The target was the polymerase beta nucleotidyltransferase domain-containing protein from Spirochaetota.

Target sequence: MKPKPDALDIGLGPGILQKLNGVFVAYEGIEAVVLYGSRAKGTYHAGSDIDITIKGEGITDSLVGKIGEDLDDLLLPYTFDISSWARIDNAELRGHIERVGIVIYQKS

Starting nanobody, numbered sequentially along the chain: ELQLVESGGGLVQAGGSLTVSCAASGFISDFDRLGWSRQAPGKERELVAAIKRDGKIQYADTVKGRFTISRDNAKNTLYLQMNSLKPEDTAMYYCAALDRKFLGGILSYKQYWGQGTQVTVSG

Predicted starting complex, target first:
Amino acid sequence: MKPKPDALDIGLGPGILQKLNGVFVAYEGIEAVVLYGSRAKGTYHAGSDIDITIKGEGITDSLVGKIGEDLDDLLLPYTFDISSWARIDNAELRGHIERVGIVIYQKS
Amino acid sequence: ELQLVESGGGLVQAGGSLTVSCAASGFISDFDRLGWSRQAPGKERELVAAIKRDGKIQYADTVKGRFTISRDNAKNTLYLQMNSLKPEDTAMYYCAALDRKFLGGILSYKQYWGQGTQVTVSG
Repeated sequence: MKPKPDALDIGLGPGILQKLNGVFVAYEGIEAVVLYGSRAKGTYHAGSDIDITIKGEGITDSLVGKIGEDLDDLLLPYTFDISSWARIDNAELRGHIERVGIVIYQKS
Repeated sequence: ELQLVESGGGLVQAGGSLTVSCAASGFISDFDRLGWSRQAPGKERELVAAIKRDGKIQYADTVKGRFTISRDNAKNTLYLQMNSLKPEDTAMYYCAALDRKFLGGILSYKQYWGQGTQVTVSG
């Protein structure tokens, strides 16, 4: 997993990232949110999903669902794949996230 | 696979009204969100209005009070009534349906789009 690159070339403008982070900051249990997939690899197109995994304590399926609803309420033209890092069992997916993941939100 | 077909676009004078429709090839009652997006030339696509599964309705600030989204589940049709139209409402209008599923601990969206209908507001 790597920190933010020198330039944010994930196809999401700074205003969009600010709106996303406004959702995440409302949830005390979130320690970090990690972007992966085509946007993290730089292979995205304008309609690509936003693939994120959430690190923290108590990141249950119910909480992931609530975060998804809040992101949906932003009325953005993007769709999301949202998971809890702790609950990912697939070794290939975990390896991918560790190699290419970009932290887009970090709890202060 | 769900197909969405928009219709009802056209040329309208500023201040006028227009209704666009979206016919679906399957049941729309089961989707997590139904909505309208628009894209003007040289701009990013923006969501205009949405209906959630629980019936909650949300609008972009730029259209609040002027546009009304509605659905007819029996006809599998989504509507957008547009009143007090302005030249800046000129865009291709797209119908969308979104379904959310938990699969393997991942909440994923599956999104369906129509081909769009053009609305042009002259003025």

All structures and binding outcomes described here were computed, and none was measured in an assay.

The first mutant carried K56->R in the binder's CDR2, where the lysine had made no lasting contact with the target. It was predicted to bind more tightly and became the baseline. R56 formed a salt bridge with target D73, although binder R33 lost its hydrogen bond to the backbone of target D72. Arginine's longer reach and broad charged tip probably helped it engage the carboxylate.

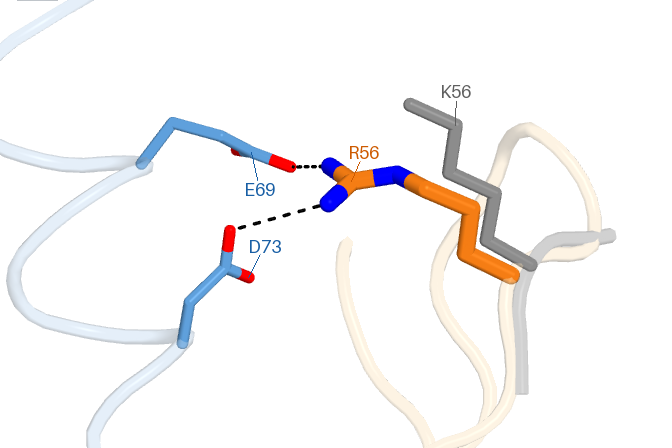
Close-up of K56->R, with the old side chain in gray, the new one in orange and target residues E69 and D73 in blue. Each close-up shows one of several predicted models, with close polar atoms joined by dashes; the description keeps to bonds found in a majority of the models.

Y109->R replaced a CDR3 tyrosine that lay against target D72, T79 and F80 and hydrogen-bonded to D72 and the backbone of G68. The mutant underperformed in silico. Arginine touched target G68 and formed a salt bridge with D72, but left T79 and F80. The added charge apparently did not repay the loss of contact with that target strand.

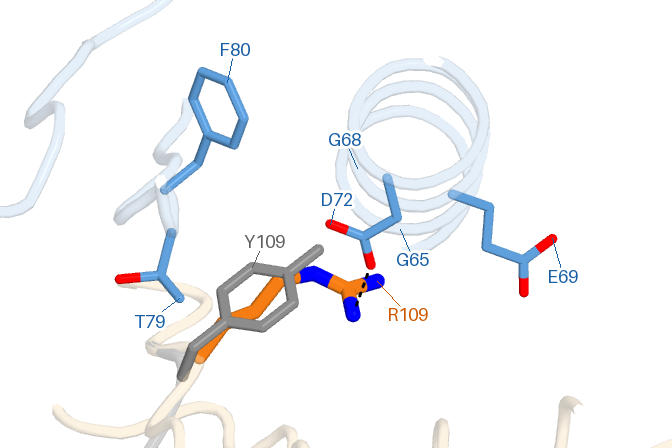
Y109->R beside target G68, D72, T79 and F80.

R56->H/Q58->N altered the arginine paired with target D73 and a CDR2 glutamine that hydrogen-bonded to the D73 backbone and rested on target L75. The pair was inferior by the score. H56 made no stable contact, N58 only grazed target D73, and binder Y109 lost touch with target T79. Shorter side chains may have fallen short of the target, though their separate effects were unresolved.

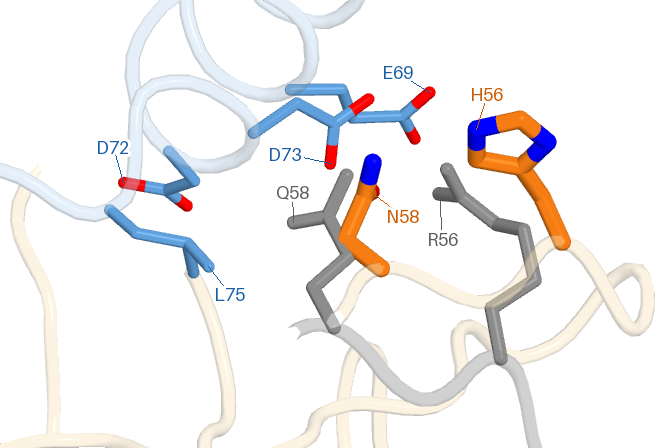
R56->H/Q58->N with target E69, D72, D73 and L75.

In CDR3, F102->R exchanged a ring that sat against target D61 and V64 for a positive side chain. This was predicted to impair binding. The complex could not be modelled reliably, so no new contacts could be assigned, but losing nonpolar cover over V64 was a plausible cause.

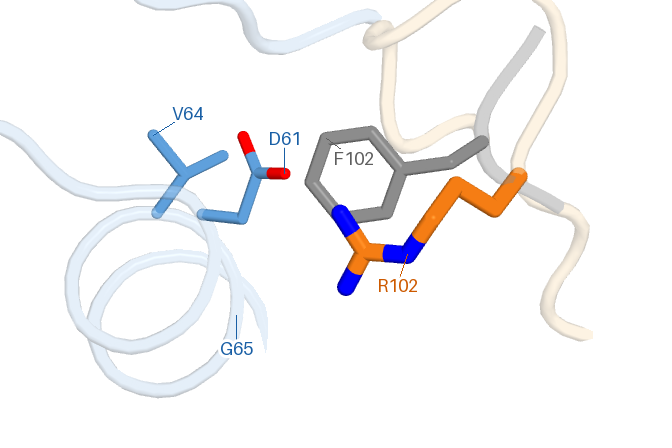
F102->R near target D61, V64 and G65.

I106->N/Y109->D changed a CDR3 isoleucine touching target D81 and S83, along with the tyrosine that contacted target G68, D72, T79 and F80. The mutant was far inferior by the score and had no dependable binding pose. A short, negative aspartate near target D72 may have been repelled, but the loss could not be assigned to either mutation alone.

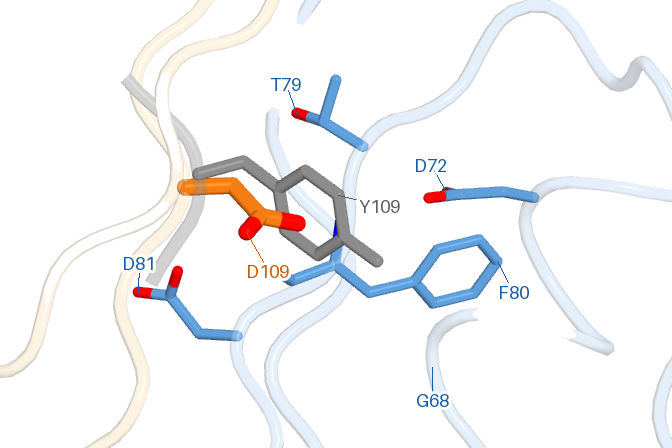
Y109->D laid onto the earlier design's pose, with target G68, D72, T79, F80 and D81.

L107->P replaced a CDR3 leucine that nestled against target V64 and I82 and shared a main-chain hydrogen bond with I82. Binding was predicted to be much weaker, and the binder's placement became uncertain. Proline lacks a backbone NH and restricts the chain's shape, so it probably disrupted pairing with the target strand while also removing leucine's hydrophobic bulk.

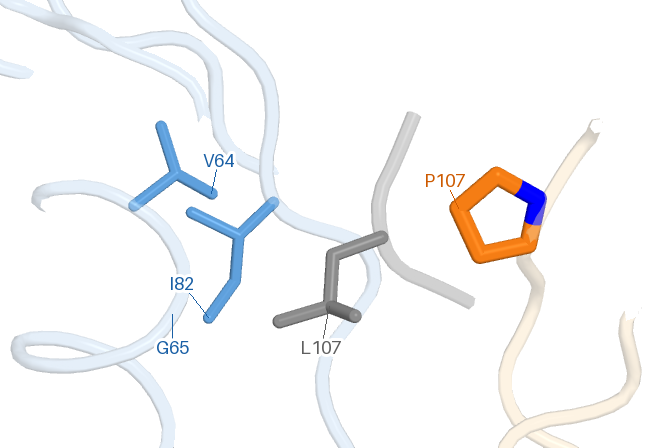
L107->P laid onto the earlier design's pose, with target V64, G65 and I82.

F102->K put lysine in place of the phenylalanine resting on target D61 and V64. It underperformed the baseline in silico. K102 formed a salt bridge with D61 but no longer touched V64. Together with the arginine result, this suggested that nonpolar contact was worth more here than a complementary charge.

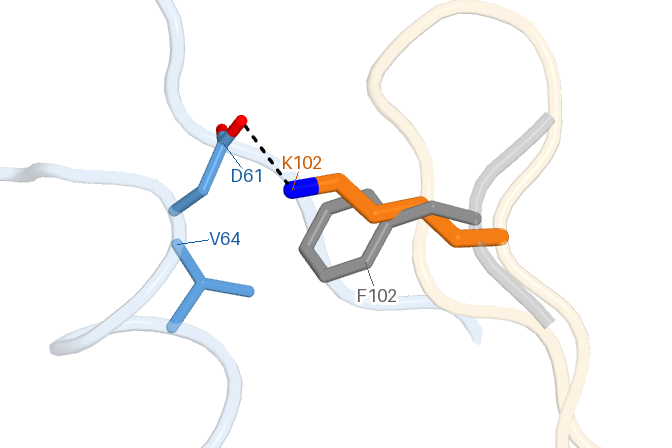
F102->K beside target D61 and V64.

R56->F/L98->I changed the arginine that bridged to target D73 and a CDR3 leucine that only brushed target T79. The combination was predicted to impair binding severely, and no trustworthy pose emerged. Phenylalanine could not have kept the salt bridge, and the branching of isoleucine might have disturbed CDR3, but neither mutation was tested alone.

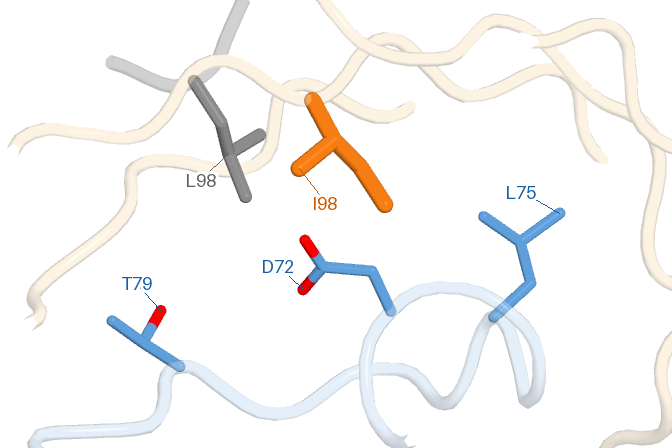
L98->I with target D72, L75 and T79.

Y59->N shortened a CDR2 residue in glancing contact with target L75. The mutant was about equal to the baseline by the score and was not retained. N59 remained just as marginal, while binder Y109 settled against target G68. The ring at position 59 seemed to contribute little to the interface.

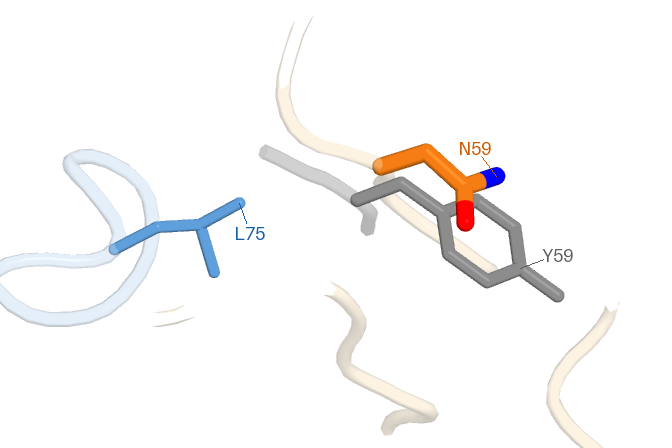
Y59->N near target L75.

Y109->Q substituted a neutral amide for the tyrosine contacting target G68, D72, T79 and F80. This mutant outperformed the baseline in silico, and Q109 was carried forward with R56. Glutamine gave up the bond to target G68 but kept the hydrogen bond to D72 and the contact with T79 and F80. It also bonded to the F80 backbone through both its side chain and its main chain. Elsewhere, binder R33 regained its bond to the backbone of target D72, and binder R100 gained a salt bridge to D72. Closer pairing with the target strand was the likely advantage.

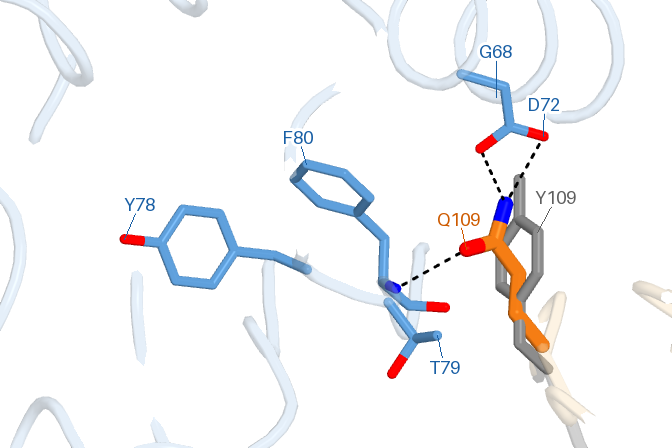
Y109->Q among target G68, D72, Y78, T79 and F80.

L107->P/Q109->H replaced the leucine touching target V64 and I82 and the glutamine engaging target D72, T79 and F80. The mutant was predicted to bind far more weakly than the new baseline. Its contacts could not be established. Proline alone had already caused a large loss, so little could be learned about histidine.

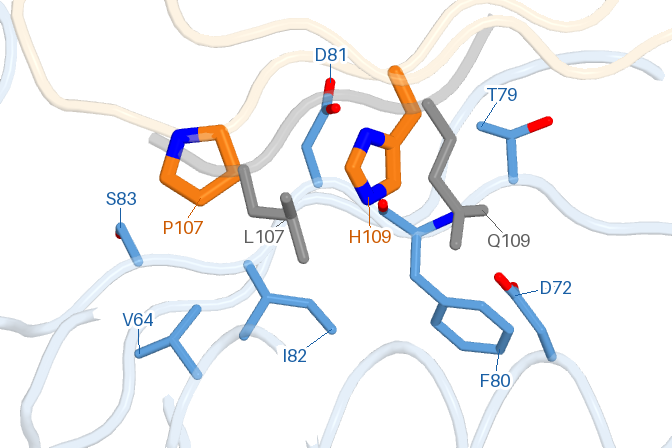
L107->P/Q109->H with target V64, D72, T79, F80 and I82.

L98->H introduced a polar ring where the binder's leucine had lightly touched target D72 and T79. It was inferior by the score. H98 still skimmed T79, and binder Q111 gained contact with that same target residue. These small changes did not explain the result.

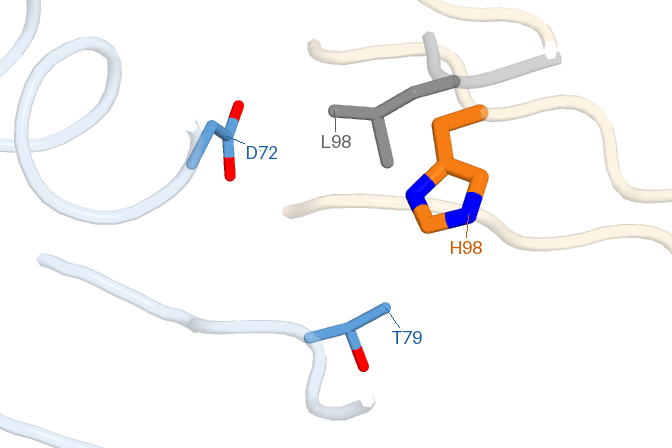
L98->H near target D72 and T79.

F102->N/L107->P removed hydrophobic side chains that met at target V64, with binder F102 also touching target D61 and binder L107 bonded to target I82. The mutant underperformed by a wide margin in silico and could not be placed on the target with confidence. This matched the other proline mutants and left the effect of asparagine unknown.

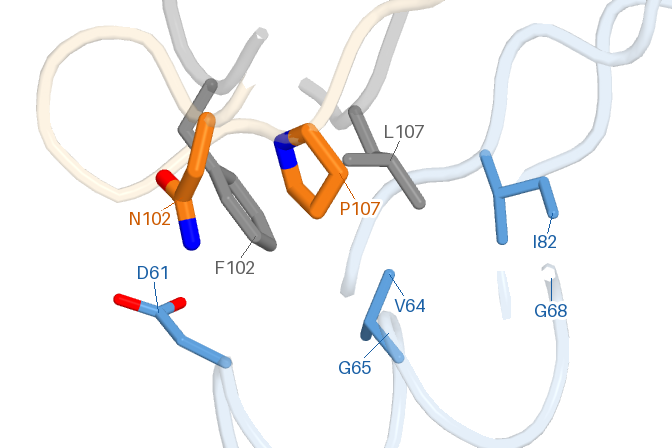
F102->N/L107->P with target D61, V64, G65, G68 and I82.

In CDR1, R33->Y replaced an arginine hydrogen-bonded to the backbone of target D72. The mutation was predicted to impair binding greatly. Tyrosine made only faint contact with target D72, D73 and L75, and binder Q58 no longer pressed against D73. A rigid, neutral ring was probably a poor substitute for a flexible, positive donor at this acidic patch.

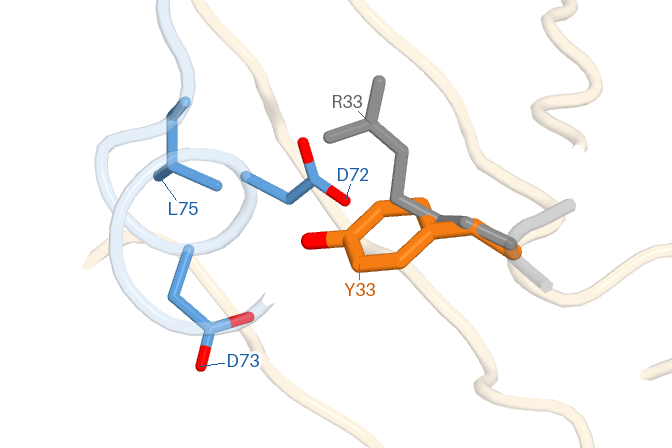
R33->Y beside target D72, D73 and L75.

I106->E placed an acid where the binder's isoleucine lay against target D81 and S83. Predicted binding was essentially unchanged, and isoleucine stayed. E106 kept contact with S83 but sat near the like charge of D81. Binder R100 traded its salt bridge with target D72 for a bond to the backbone of target G65, and binder L107 lost contact with target V64. The contacts did not make clear why this was tolerated.

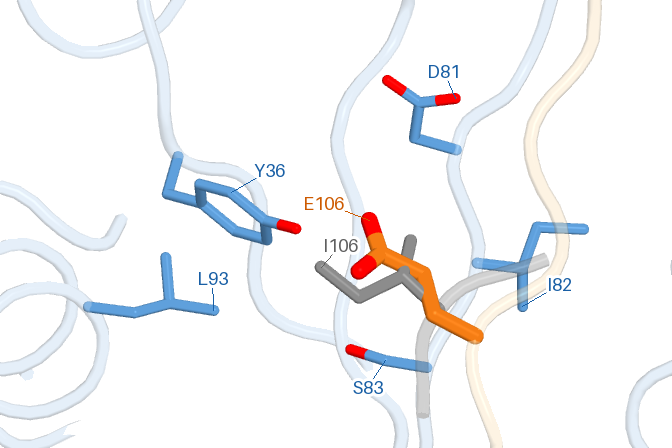
I106->E with target Y36, D81, I82, S83 and L93.

D30->S removed a negative charge from a CDR1 position with no persistent target contact. The mutant performed on a par with the baseline in silico and was not adopted. Serine did not engage the target either, suggesting that the position lay too far away to matter.

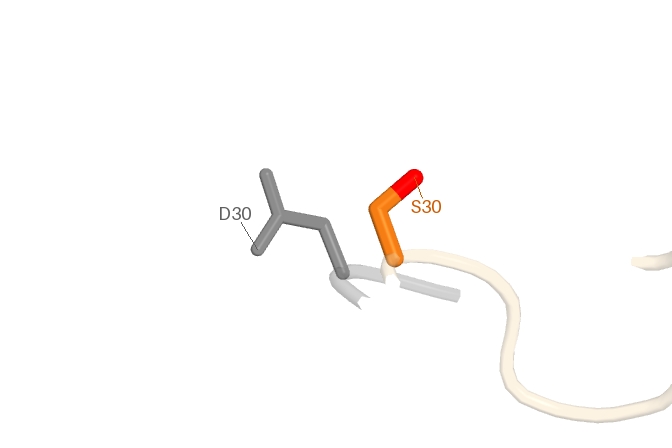
D30->S, with no target residue close enough to be drawn.

R100->Y replaced a CDR3 arginine that formed salt bridges with target E69 and D72. The result was about level by the score, so the baseline stood. Tyrosine lay against target G68 and E69 and hydrogen-bonded to the G68 backbone. Binder R33 and K52 formed salt bridges with target D72, while binder R33 and Q109 lost their earlier hydrogen bonds to it. Neighboring positive residues appeared to compensate for the missing arginine.

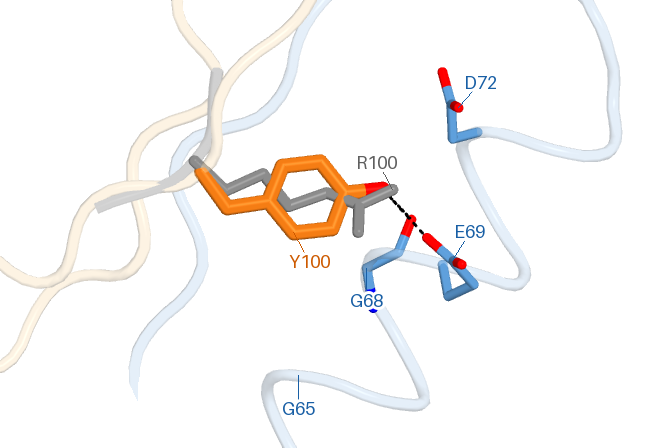
R100->Y beside target G65, G68, E69 and D72.

Q58->N/F102->W shortened the glutamine that touched target D73 and L75 and bonded to the D73 backbone, and enlarged the ring on target D61 and V64. The mutant was superior by the score and became the baseline. N58 stayed against D73 and L75 without the hydrogen bond, and W102 covered D61 and V64. Binder K52 gained a bond to the backbone of target E69, while binder L107 lost its packing against target I82 but kept the main-chain bond. Tryptophan's broader surface may have helped, although neither mutation was isolated.

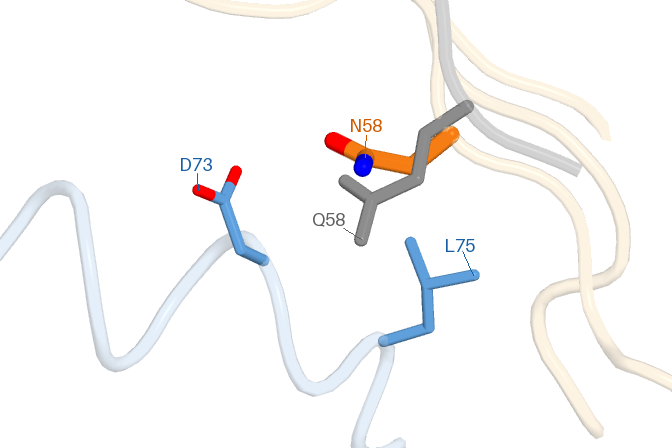
Q58->N with target D73 and L75.

I106->Y enlarged the isoleucine, which in this baseline touched target D81 and L93. The mutant was predicted to bind more weakly. Tyrosine reached target S83, I88 and L93 but left D81, while binder R100 and L107 gained contacts with target G68 and I82, respectively. The bulky ring may have fitted less comfortably than isoleucine or glutamate, though the contacts alone did not account for the loss.

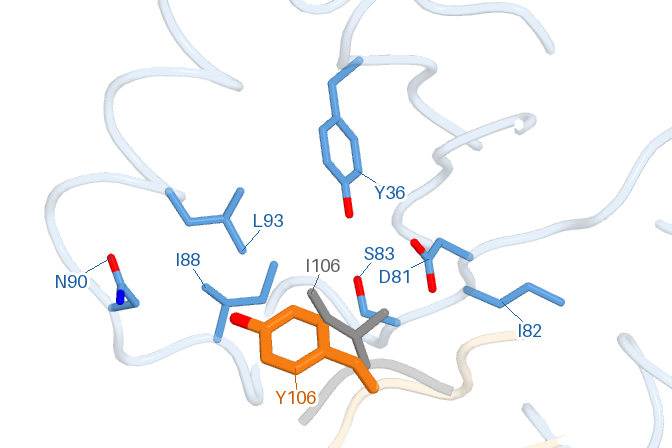
I106->Y among target D81, S83, I88 and L93.

The best design carried K56->R/Q58->N/F102->W/Y109->Q. It was predicted to bind far more tightly than the starting nanobody, and its interface was modelled with confidence.

Final sequence: ELQLVESGGGLVQAGGSLTVSCAASGFISDFDRLGWSRQAPGKERELVAAIKRDGRINYADTVKGRFTISRDNAKNTLYLQMNSLKPEDTAMYYCAALDRKWLGGILSQKQYWGQGTQVTVSG

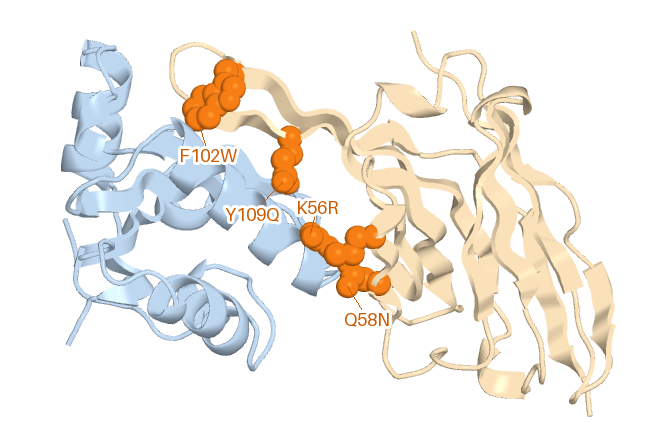
The whole final complex, with the target in pale blue, the binder in pale orange and the side chains that differ from the start as orange spheres.

Overall, the predictions favored a binder that met the acidic helix residues E69, D72 and D73 of the target with positive side chains. Binder R33, K52, R56 and R100 filled this role. Arginine was preferred to lysine at position 56 and strongly preferred to tyrosine at 33, whereas position 100 accepted tyrosine. Along the target strand from T79 to I82, the predictions favored backbone pairing with CDR3, using leucine at binder position 107 and glutamine at 109, with S108 bonded to target D81. Over target D61 and V64, they favored an aromatic residue at binder position 102, with tryptophan accompanying N58 in the best design.

The predictions argued against proline at binder position 107, lysine or arginine at 102, arginine at 109, histidine at 98 and tyrosine at 106, while positions 30 and 59 tolerated the changes tried. Even on this acidic surface, a new salt bridge was not favored when it came at the cost of the aromatic contact with target V64 or the hold on target T79 and F80.